# Binder replacements against a polyketide cyclase

The target is a polyketide cyclase from an unclassified Candidatus Omnitrophota bacterium.

Target sequence: MSNHYHFVTRWRMEGEAAVVYDLLTDPLHYERWWRGPMLKVQELKAPDERGLNQTVCFQMKGGRLPYSLKWESRCIELNKPYYFVSEVNGDFFGKGAWTFKQDGPWVDITFDWDVRVQKPAIRYFSFLLRLFFVANHNWVMRTWQESLHRELIKISRTGS

Starting binder: SARLEARRRIIVLMLDQADFQEEDYRKHPAFVTEQRVEDLAAVMAEAEREKRKVERALRRLRQ

A model of the two together, with the target as the first chain:
């Protein structure tokens, strides 16, 4: 059974692509606006002049299971505000890619999460584990979507 | 055996998480899709099936 997972998630909400880009790349305020299962977000390396090589450590609770998931995300490619790509290593190994497309007052957001799960071997069959990771990923993505939407509304009310 | 008991416990915790996610979807229906609900139902069904298998194996060991 493969430990490889490839999710493509698509969101559409009112907002500006550049604002979404900034929210997703600002680890100092990430825990403030994202109300999902994130335990810690810590910048390990600041971006260079082009915004590359920003490295962020994420730690996420495994729900009610007695463990967490911890990985490092390094920005390896970007073109603000159109996309950025991160290489991930740790409990996940692979790539995460965000793409943004402005459509009038709407932004279309795509998140491509293409990773292997590198947790130690578990004692029961990988089919159940695969279903669990799919459901958990979908739940995490919904919490992220809702949090981003709320933050964009808040920004629009306080900005201009 | 200890391995079967640990496996049963992990499955119960997965079910607990799935129940929490289901309740969270009911409380916050914005952005909840039919696919997300179906995926959650699939994990619950499979977890119950695996739990029954482990429980049957545990009963056989008590004999």
């Amino acid at each position: 059974m493969s430990n490889h997972y490839h999710f493509v998630t698509r969101w559409r909400m009112e907002g500006e692509a550049a604002v979404v880009y900034d929210l997703l790349t600002d680890p100092l305020h990430y825990e403030r606006w994202w109300r999902g299962p994130m335990l810690k977000v810590q910048e390990l390396k600041a971006p260079d002049e082009r915004g590359l090589n920003q490295t962020v450590c994420f730690q996420m609770k495994g729900g009610r299971l007695p463990y967490s998931l911890k990985w490092e995300s390094r920005c390896i490619e970007l073109n603000k505000p159109y996309y950025f790509v991160s290489e991930v290593n740790g409990d996940f190994f692979g790539k995460g890619a965000w793409t943004f497309k402005q459509d009038g007052p709407w932004v279309d957001i795509t998140f491509d999460w293409d990773v292997r799960v590198q947790k130690p071997a578990i004692r029961y069959f990988s089919f159940l584990l695969r279903l669990f990771f799919v459901a958990n990923h979908n739940w995490v993505m919904r919490t992220w979507q809702e949090s981003l939407h709320r933050e964009l509304i808040k920004i629009s009310r306080t900005g201009s | 055996s200890a391995r079967l008991e640990a496996r049963r416990r992990i499955i119960v915790l997965m079910l607990d998480q799935a129940d929490f996610q289901e309740e969270d979807y009911r409380k916050h229906p914005a952005f909840v899709t039919e696919q997300r609900v179906e995926d959650l139902a699939a994990v619950m069904a499979e977890a119950e099936r695996e739990k029954r298998k482990v429980e049957r194996a545990l009963r056989r060991l008590r004999q």

All structures and effects described here are computed predictions, plausible but untested by experiment.

## L13W+F31L

What happens when two hydrophobic side chains change size? The binder's L13 rests on target L65, and its loop residue F31 lies against target Q145, E146 and H149.

Prediction: The modelled interface deteriorates sharply, leaving no reliable placement for the binder. Either replacement could be responsible. The starting binder remains the working design, and only a variant that outperforms it will take its place.

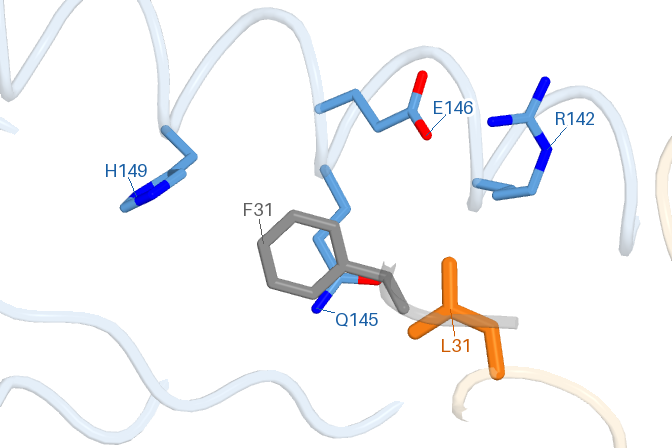
F31L near target R142, Q145, E146 and H149, with the old side chain gray, the new one orange and target residues blue. Throughout, dashed lines are the polar contacts of just the one model drawn; the discussion ignores those that don't recur across predictions.

## R7L+E50Q

Can the binder give up two charges? Its R7 only grazes target F125, while its E50 sits against target L128.

Prediction: This pair is predicted to destabilize the complex severely. The binding arrangement becomes uncertain, so neither new side chain can be assigned contacts.

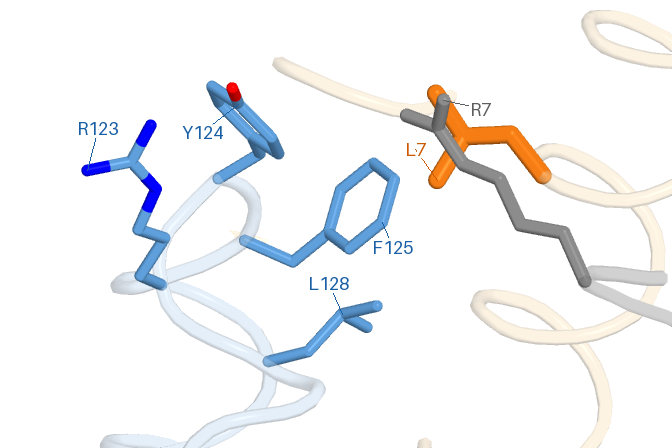
R7L beside target R123, Y124, F125 and L128.

## A2Q+Q17A

What if an alanine and a glutamine trade places? Binder A2 has no lasting contact. Q17 touches target G63 and F132 and hydrogen-bonds to the backbone of target R64.

Prediction: The variant underperforms badly in silico and finds no convincing position. Alanine cannot form Q17's hydrogen bond, which makes Q17A the likelier cause, though it is not tested alone.

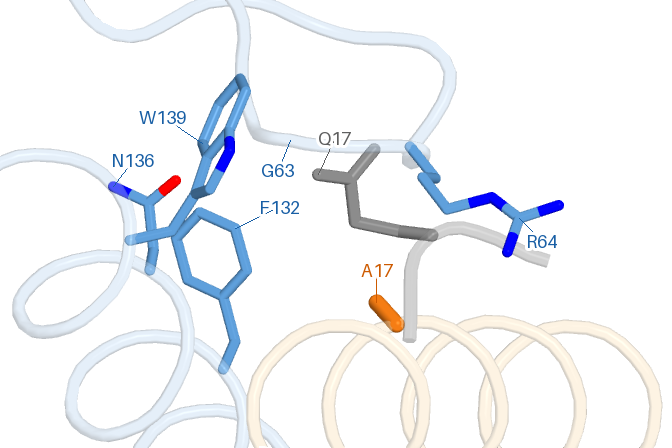
Q17A with target G63, R64, F132, N136 and W139.

## D39S

Can serine stand in for aspartate? D39, on the binder's second helix, hydrogen-bonds to target N138.

Prediction: The modelled complex suffers a large loss and has no dependable geometry. Serine can form hydrogen bonds too, but it may be too short to reach N138, and it lacks the charge that makes aspartate a strong acceptor.

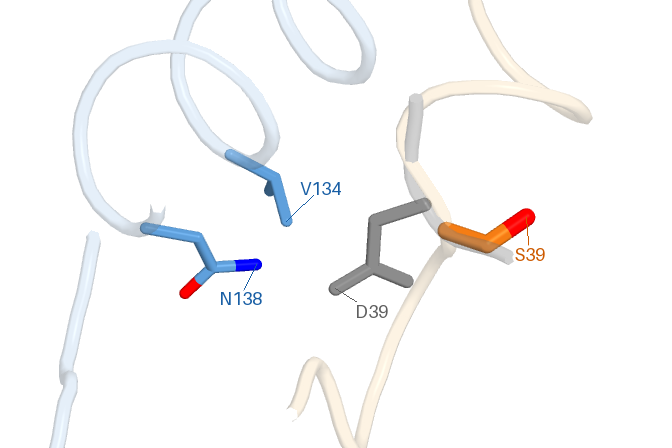
D39S near target V134 and N138, with the two designs superimposed.

## L13A+D24Y

How does the first helix take one smaller and one larger residue? Binder L13 contacts target L65, while D24 hydrogen-bonds to target W139 and forms a salt bridge with target R142.

Prediction: The pair falls far behind in silico, and the binder docks differently. A13 now skims target N138, and Y24 meets target V8. Losing a hydrophobic contact and a charge pair together may leave too little to hold the original orientation.

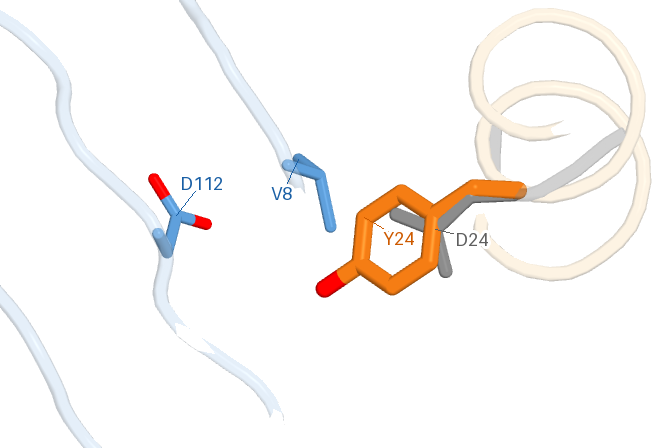
D24Y with target V8 and D112, with the two designs superimposed.

## A30D

What does a negative charge do in the binder's loop? A30 makes only glancing contact with target R142.

Prediction: The modelled interface is about as good as before, and the replacement is not kept. D30 stays at the fringe of R142, apparently too peripheral for a salt bridge, and binder V32 loses its contact with that arginine.

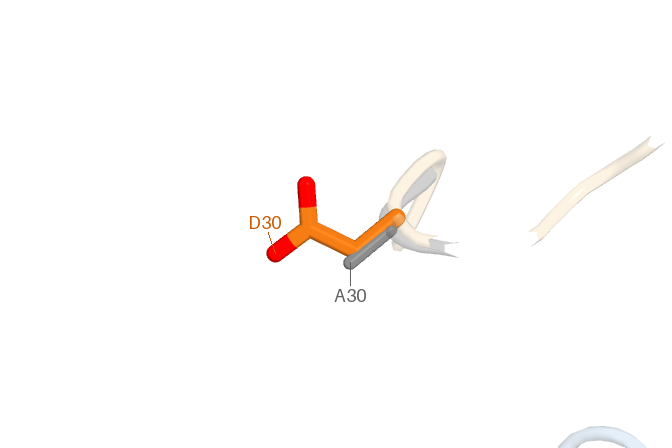
A30D, with no target residue close enough to be drawn.

## A6F+F20A

Does it matter where the first helix carries a phenylalanine? Binder A6 makes no steady contact, whereas F20 lies against target R64 and W139.

Prediction: The exchange is predicted to destabilize the complex. F6 finds no partner, and A20 hardly reaches R64. Binder Q17 gains contact with R64, but Y25 loses its hydrogen bond to the W139 backbone and V32 leaves R142. The missing ring at position 20 probably explains the decline.

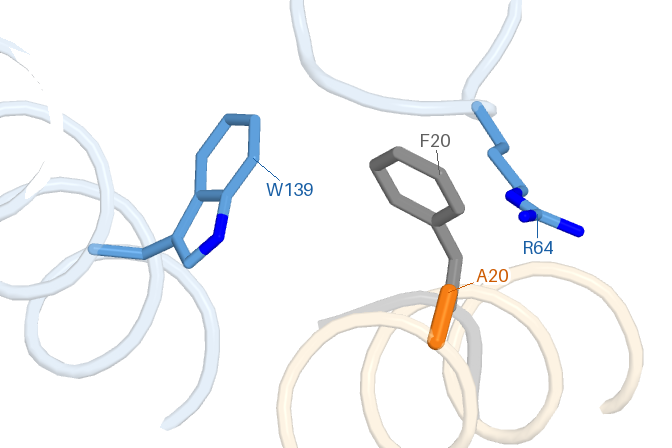
F20A beside target R64 and W139.

## R7I+Y25N

What follows from isoleucine at 7 and a small amide at 25? Binder R7 brushes target F125. Y25 lies across target W139 and R142 and hydrogen-bonds to the W139 backbone.

Prediction: The modelled interface deteriorates. I7 has no steady partner, N25 hydrogen-bonds to R142, and binder Q17 picks up contact with target R64. These gains seem not to repay the tyrosine's hold on W139, although R7I may contribute.

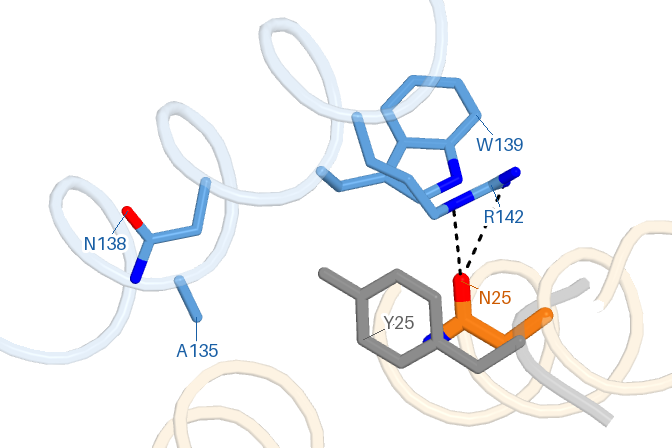
Y25N among target A135, N138, W139 and R142.

## A6N+R7E

How sensitive is the edge of the interface to polarity and charge? Binder A6 stays clear of the target, and R7 just reaches target F125.

Prediction: Performance in silico drops steeply, with no trustworthy docking. The sparse original contacts do not explain this. Asparagine's low helix propensity or the charge reversal might be involved.

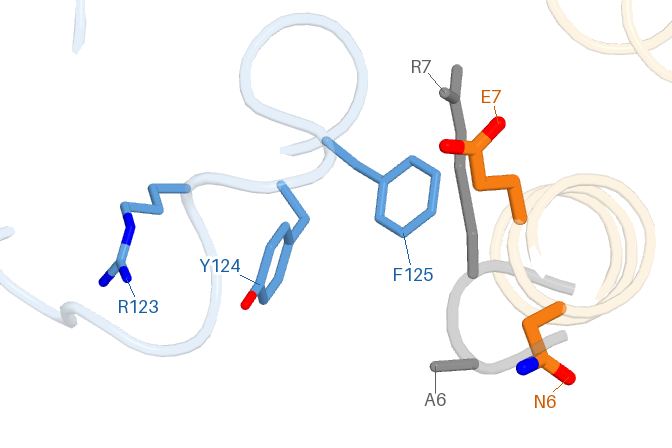
R7E and A6N near target R123, Y124 and F125.

## E50W

Would a large aromatic suit a hydrophobic neighbor? Binder E50 leans on target L128.

Prediction: Tryptophan is predicted to destabilize the complex greatly, and the binder's location becomes unclear. Bulk could be a problem, but the similarly sized E50Q also appeared in a much poorer variant, so glutamate's charge may matter as well.

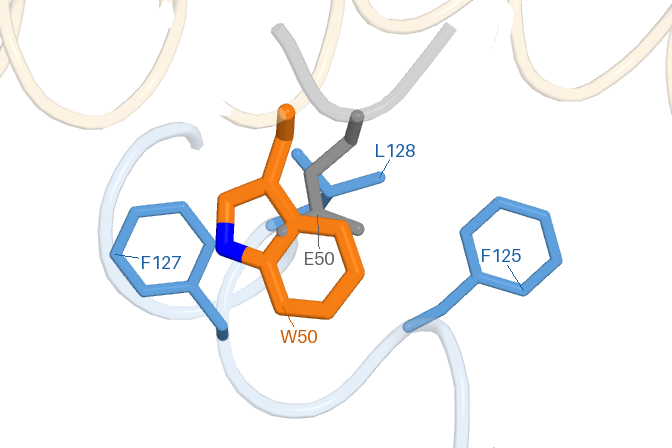
E50W near target F125, F127 and L128.

## R3I+F20L

Can aliphatic residues replace an arginine and a phenylalanine? Binder R3 has no regular partner, while F20 touches target R64 and W139.

Prediction: The variant underperforms in silico. I3 remains unengaged, and L20 keeps R64 but misses W139. Binder Y25 loses both its packing and its hydrogen bond with W139, despite added contacts from Q17 to R64 and D24 to R142. As with F20A, the pattern suggests that the ring helps seat the helix against W139.

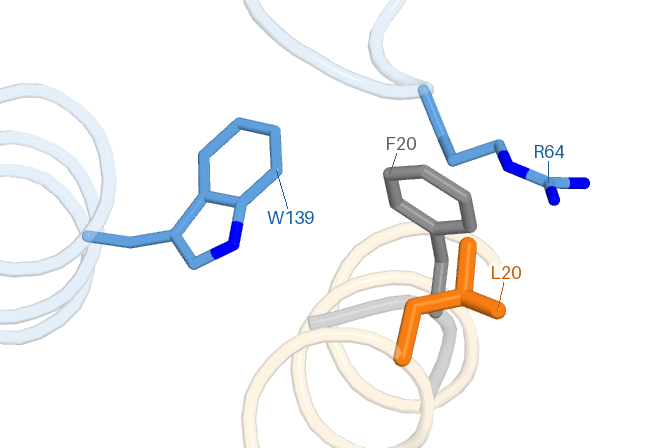
F20L beside target R64 and W139.

## Q17M+E46S

What if one polar residue turns hydrophobic and another shrinks? Binder Q17 contacts target G63 and F132 and bonds to the R64 backbone. E46 lies against target F127, L128 and L131.

Prediction: The modelled interface becomes far poorer, and no clear binding mode emerges. Methionine, like alanine, cannot supply Q17's hydrogen bond, and serine offers little surface to the hydrophobic patch. Either loss could be decisive.

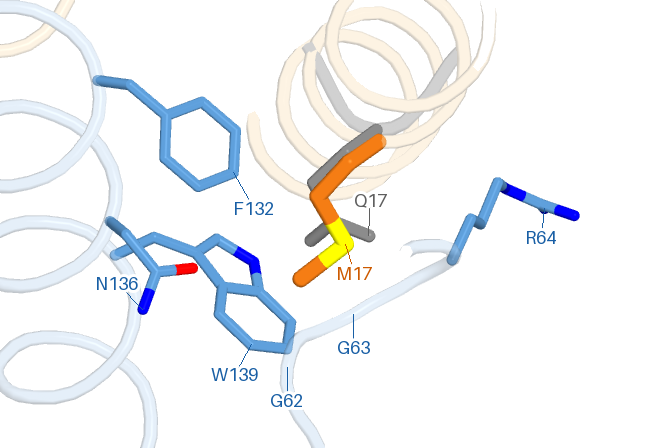
Q17M with target G63, R64, F132 and W139, with the two designs superimposed.

## R7W+F31S

How does the binder respond to gaining one aromatic and shedding another? Its R7 lightly touches target F125, and its F31 covers target Q145, E146 and H149.

Prediction: A major destabilization is predicted, with the binder's position unresolved. Every variant so far that alters R7 has declined, but each carries a second replacement, so the blame cannot be assigned.

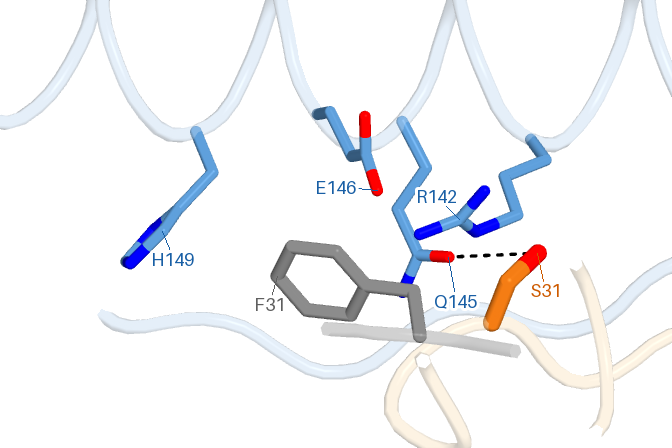
F31S near target R142, Q145, E146 and H149.

## L40F

Is there room for a ring at position 40? Binder L40, on the second helix, makes marginal contact with target A135.

Prediction: This single replacement underperforms by a wide margin in silico and yields no credible arrangement. So slight a contact does not account for that. Phenylalanine may crowd the target or disturb the packing between the binder's helices.

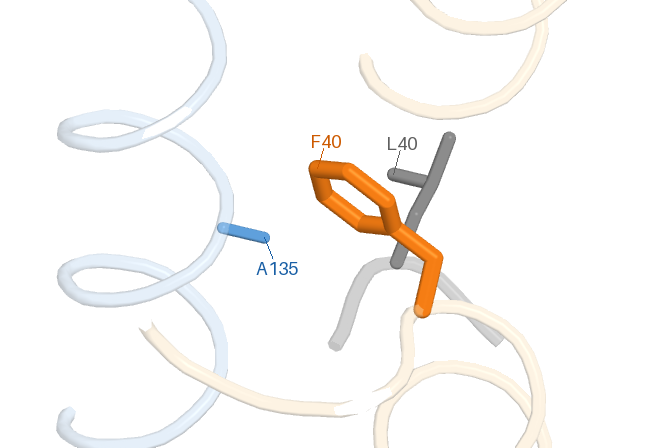
L40F near target A135, with the two designs superimposed.

## Y25V

Can a compact hydrophobic residue do a tyrosine's job? Binder Y25 rests on target W139 and R142 and hydrogen-bonds to the W139 backbone.

Prediction: The modelled interface deteriorates heavily as the binder shifts. V25 touches N138, W139 and R142 but makes no hydrogen bond. Binder I11, A18 and Q21 gain packing on target L128, L131 and N136 respectively, while Q17 leaves F132, F31 leaves E146 and V32 leaves R142. Together with Y25N, this suggests that tyrosine's reach and hydroxyl help align the interface.

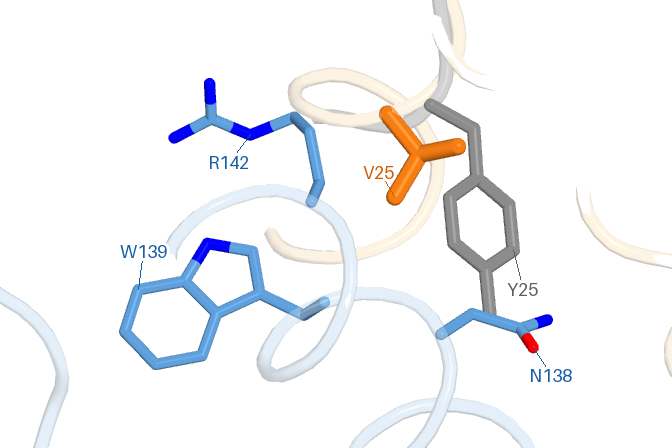
Y25V with target N138, W139 and R142, with the two designs superimposed.

## I11M+Q21R

What do longer side chains do along the first helix? Binder I11 grazes target L128. Q21 hydrogen-bonds to target N136 and touches W139.

Prediction: The complex is predicted to be much less stable, with no well-defined docking. Arginine's length and charge may fit poorly where the amide met N136, though I11M cannot be ruled out.

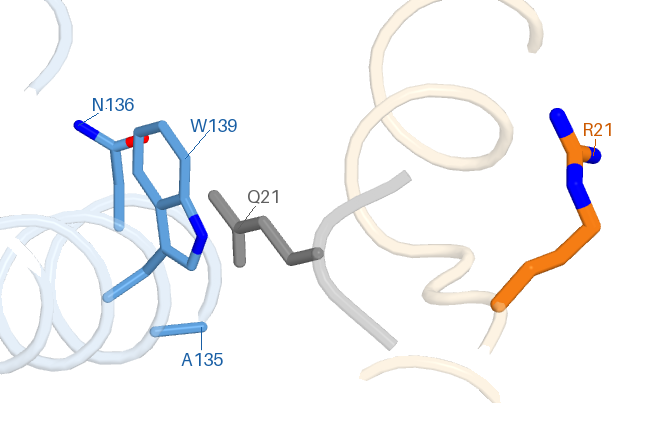
Q21R near target A135, N136 and W139, with the two designs superimposed.

## E46Q

What changes when an acid becomes its amide? Binder E46 sits against target F127, L128 and L131.

Prediction: E46Q is predicted to stabilize the complex, and it joins the working design. Q46 touches the same residues, so the benefit probably comes from removing a charge beside a hydrophobic patch. Unlike the serine tried earlier, glutamine also preserves the length needed for packing.

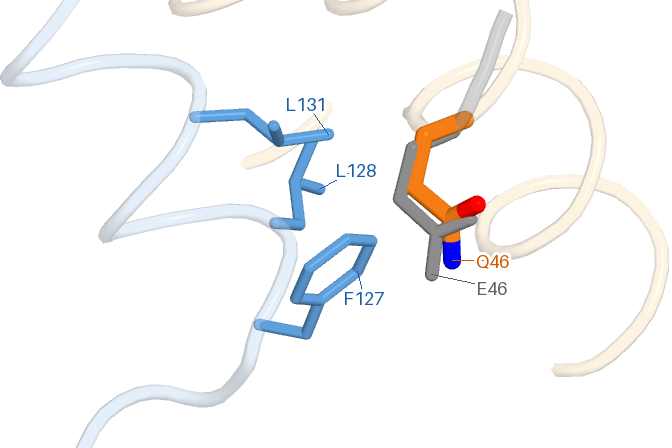
E46Q against target F127, L128 and L131.

## F31T+R36M

How do a small polar residue in the loop and a neutral one on the second helix fare together? In the working design, F31 contacts target Q145, E146 and H149, and R36 contacts target N138.

Prediction: The pair outperforms the working design in silico, and both replacements are carried forward with E46Q. T31 hydrogen-bonds to target R142 and packs against it and Q145, while M36 touches N138 and R142. Binder H28 trades its backbone hydrogen bond to R142 for packing, and D39 gains contact with target V134.

Methionine may relieve repulsion between binder R36 and target R142, and threonine gives R142 a polar partner. Neither is tested alone, and the related F31S did poorly alongside R7W, so the credit belongs to the pair.

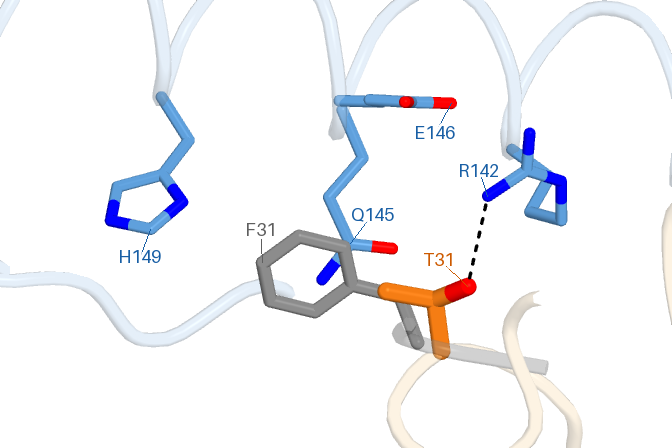
F31T near target R142, Q145, E146 and H149.

## D39M

Would methionine suit position 39? Binder D39 now touches target V134 and hydrogen-bonds to target N138.

Prediction: The modelled interface deteriorates, so D39 stays. M39 packs against V134 and A135 but gives up the N138 bond. Farther away, binder D24 loses its packing on W139, and Y25 its bond to that residue's backbone. With serine also underperforming, aspartate's particular reach and charge seem to matter.

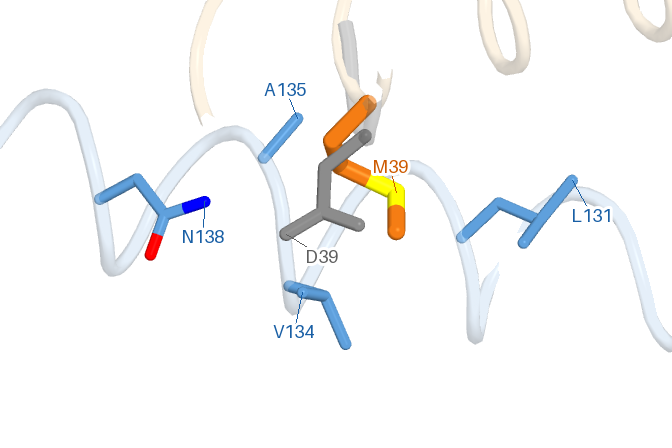
D39M among target L131, V134, A135 and N138.

## What this target wants from a binder

The best design combines F31T+R36M+E46Q. It far outperforms the starting binder in silico, and its interface is predicted with confidence.

Final binder: SARLEARRRIIVLMLDQADFQEEDYRKHPATVTEQMVEDLAAVMAQAEREKRKVERALRRLRQ

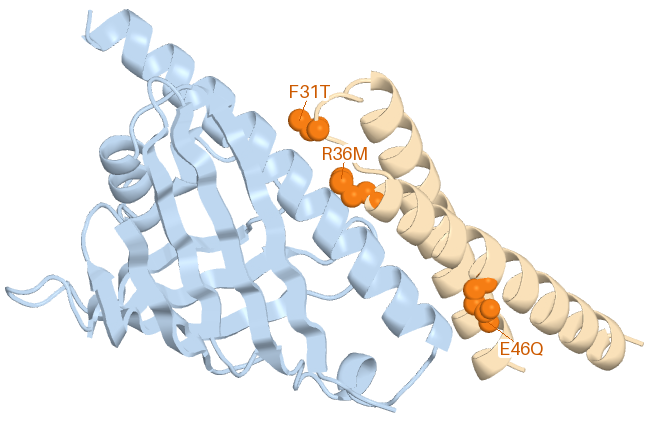
The final complex, with the target pale blue, the binder pale orange and side chains that differ from the start as orange spheres.

The predictions favor aromatic residues at binder positions 20 and 25, both against target W139, with a tyrosine at 25 to bond to its backbone. They also favor retaining the polar anchors: binder Q17 to the target R64 backbone, Q21 to N136, D24 to R142 and D39 to N138. The evidence is most direct for Y25 and D39, each of which was replaced alone.

Hydrophobic packing supports these anchors. Binder I10, L13 and M14 cover target L65 and P66, while M14, A42, V43 and A47 share the patch formed by target L128, L129, L131 and F132. At the edge of that patch, the predictions prefer neutral glutamine at 46 to glutamate. Around target R142, they favor a small polar threonine at 31 together with an uncharged methionine at 36.

The modelled results argue against shrinking the aromatics at 20 and 25, trading polar anchors for hydrophobic contact, or adding rings at 40 and 50. Neutralizing an acid is no general recipe, since the best design keeps D24, D39 and E50. Even lightly engaged positions call for caution: L40F alone, and every variant altering R7, is predicted to weaken the complex.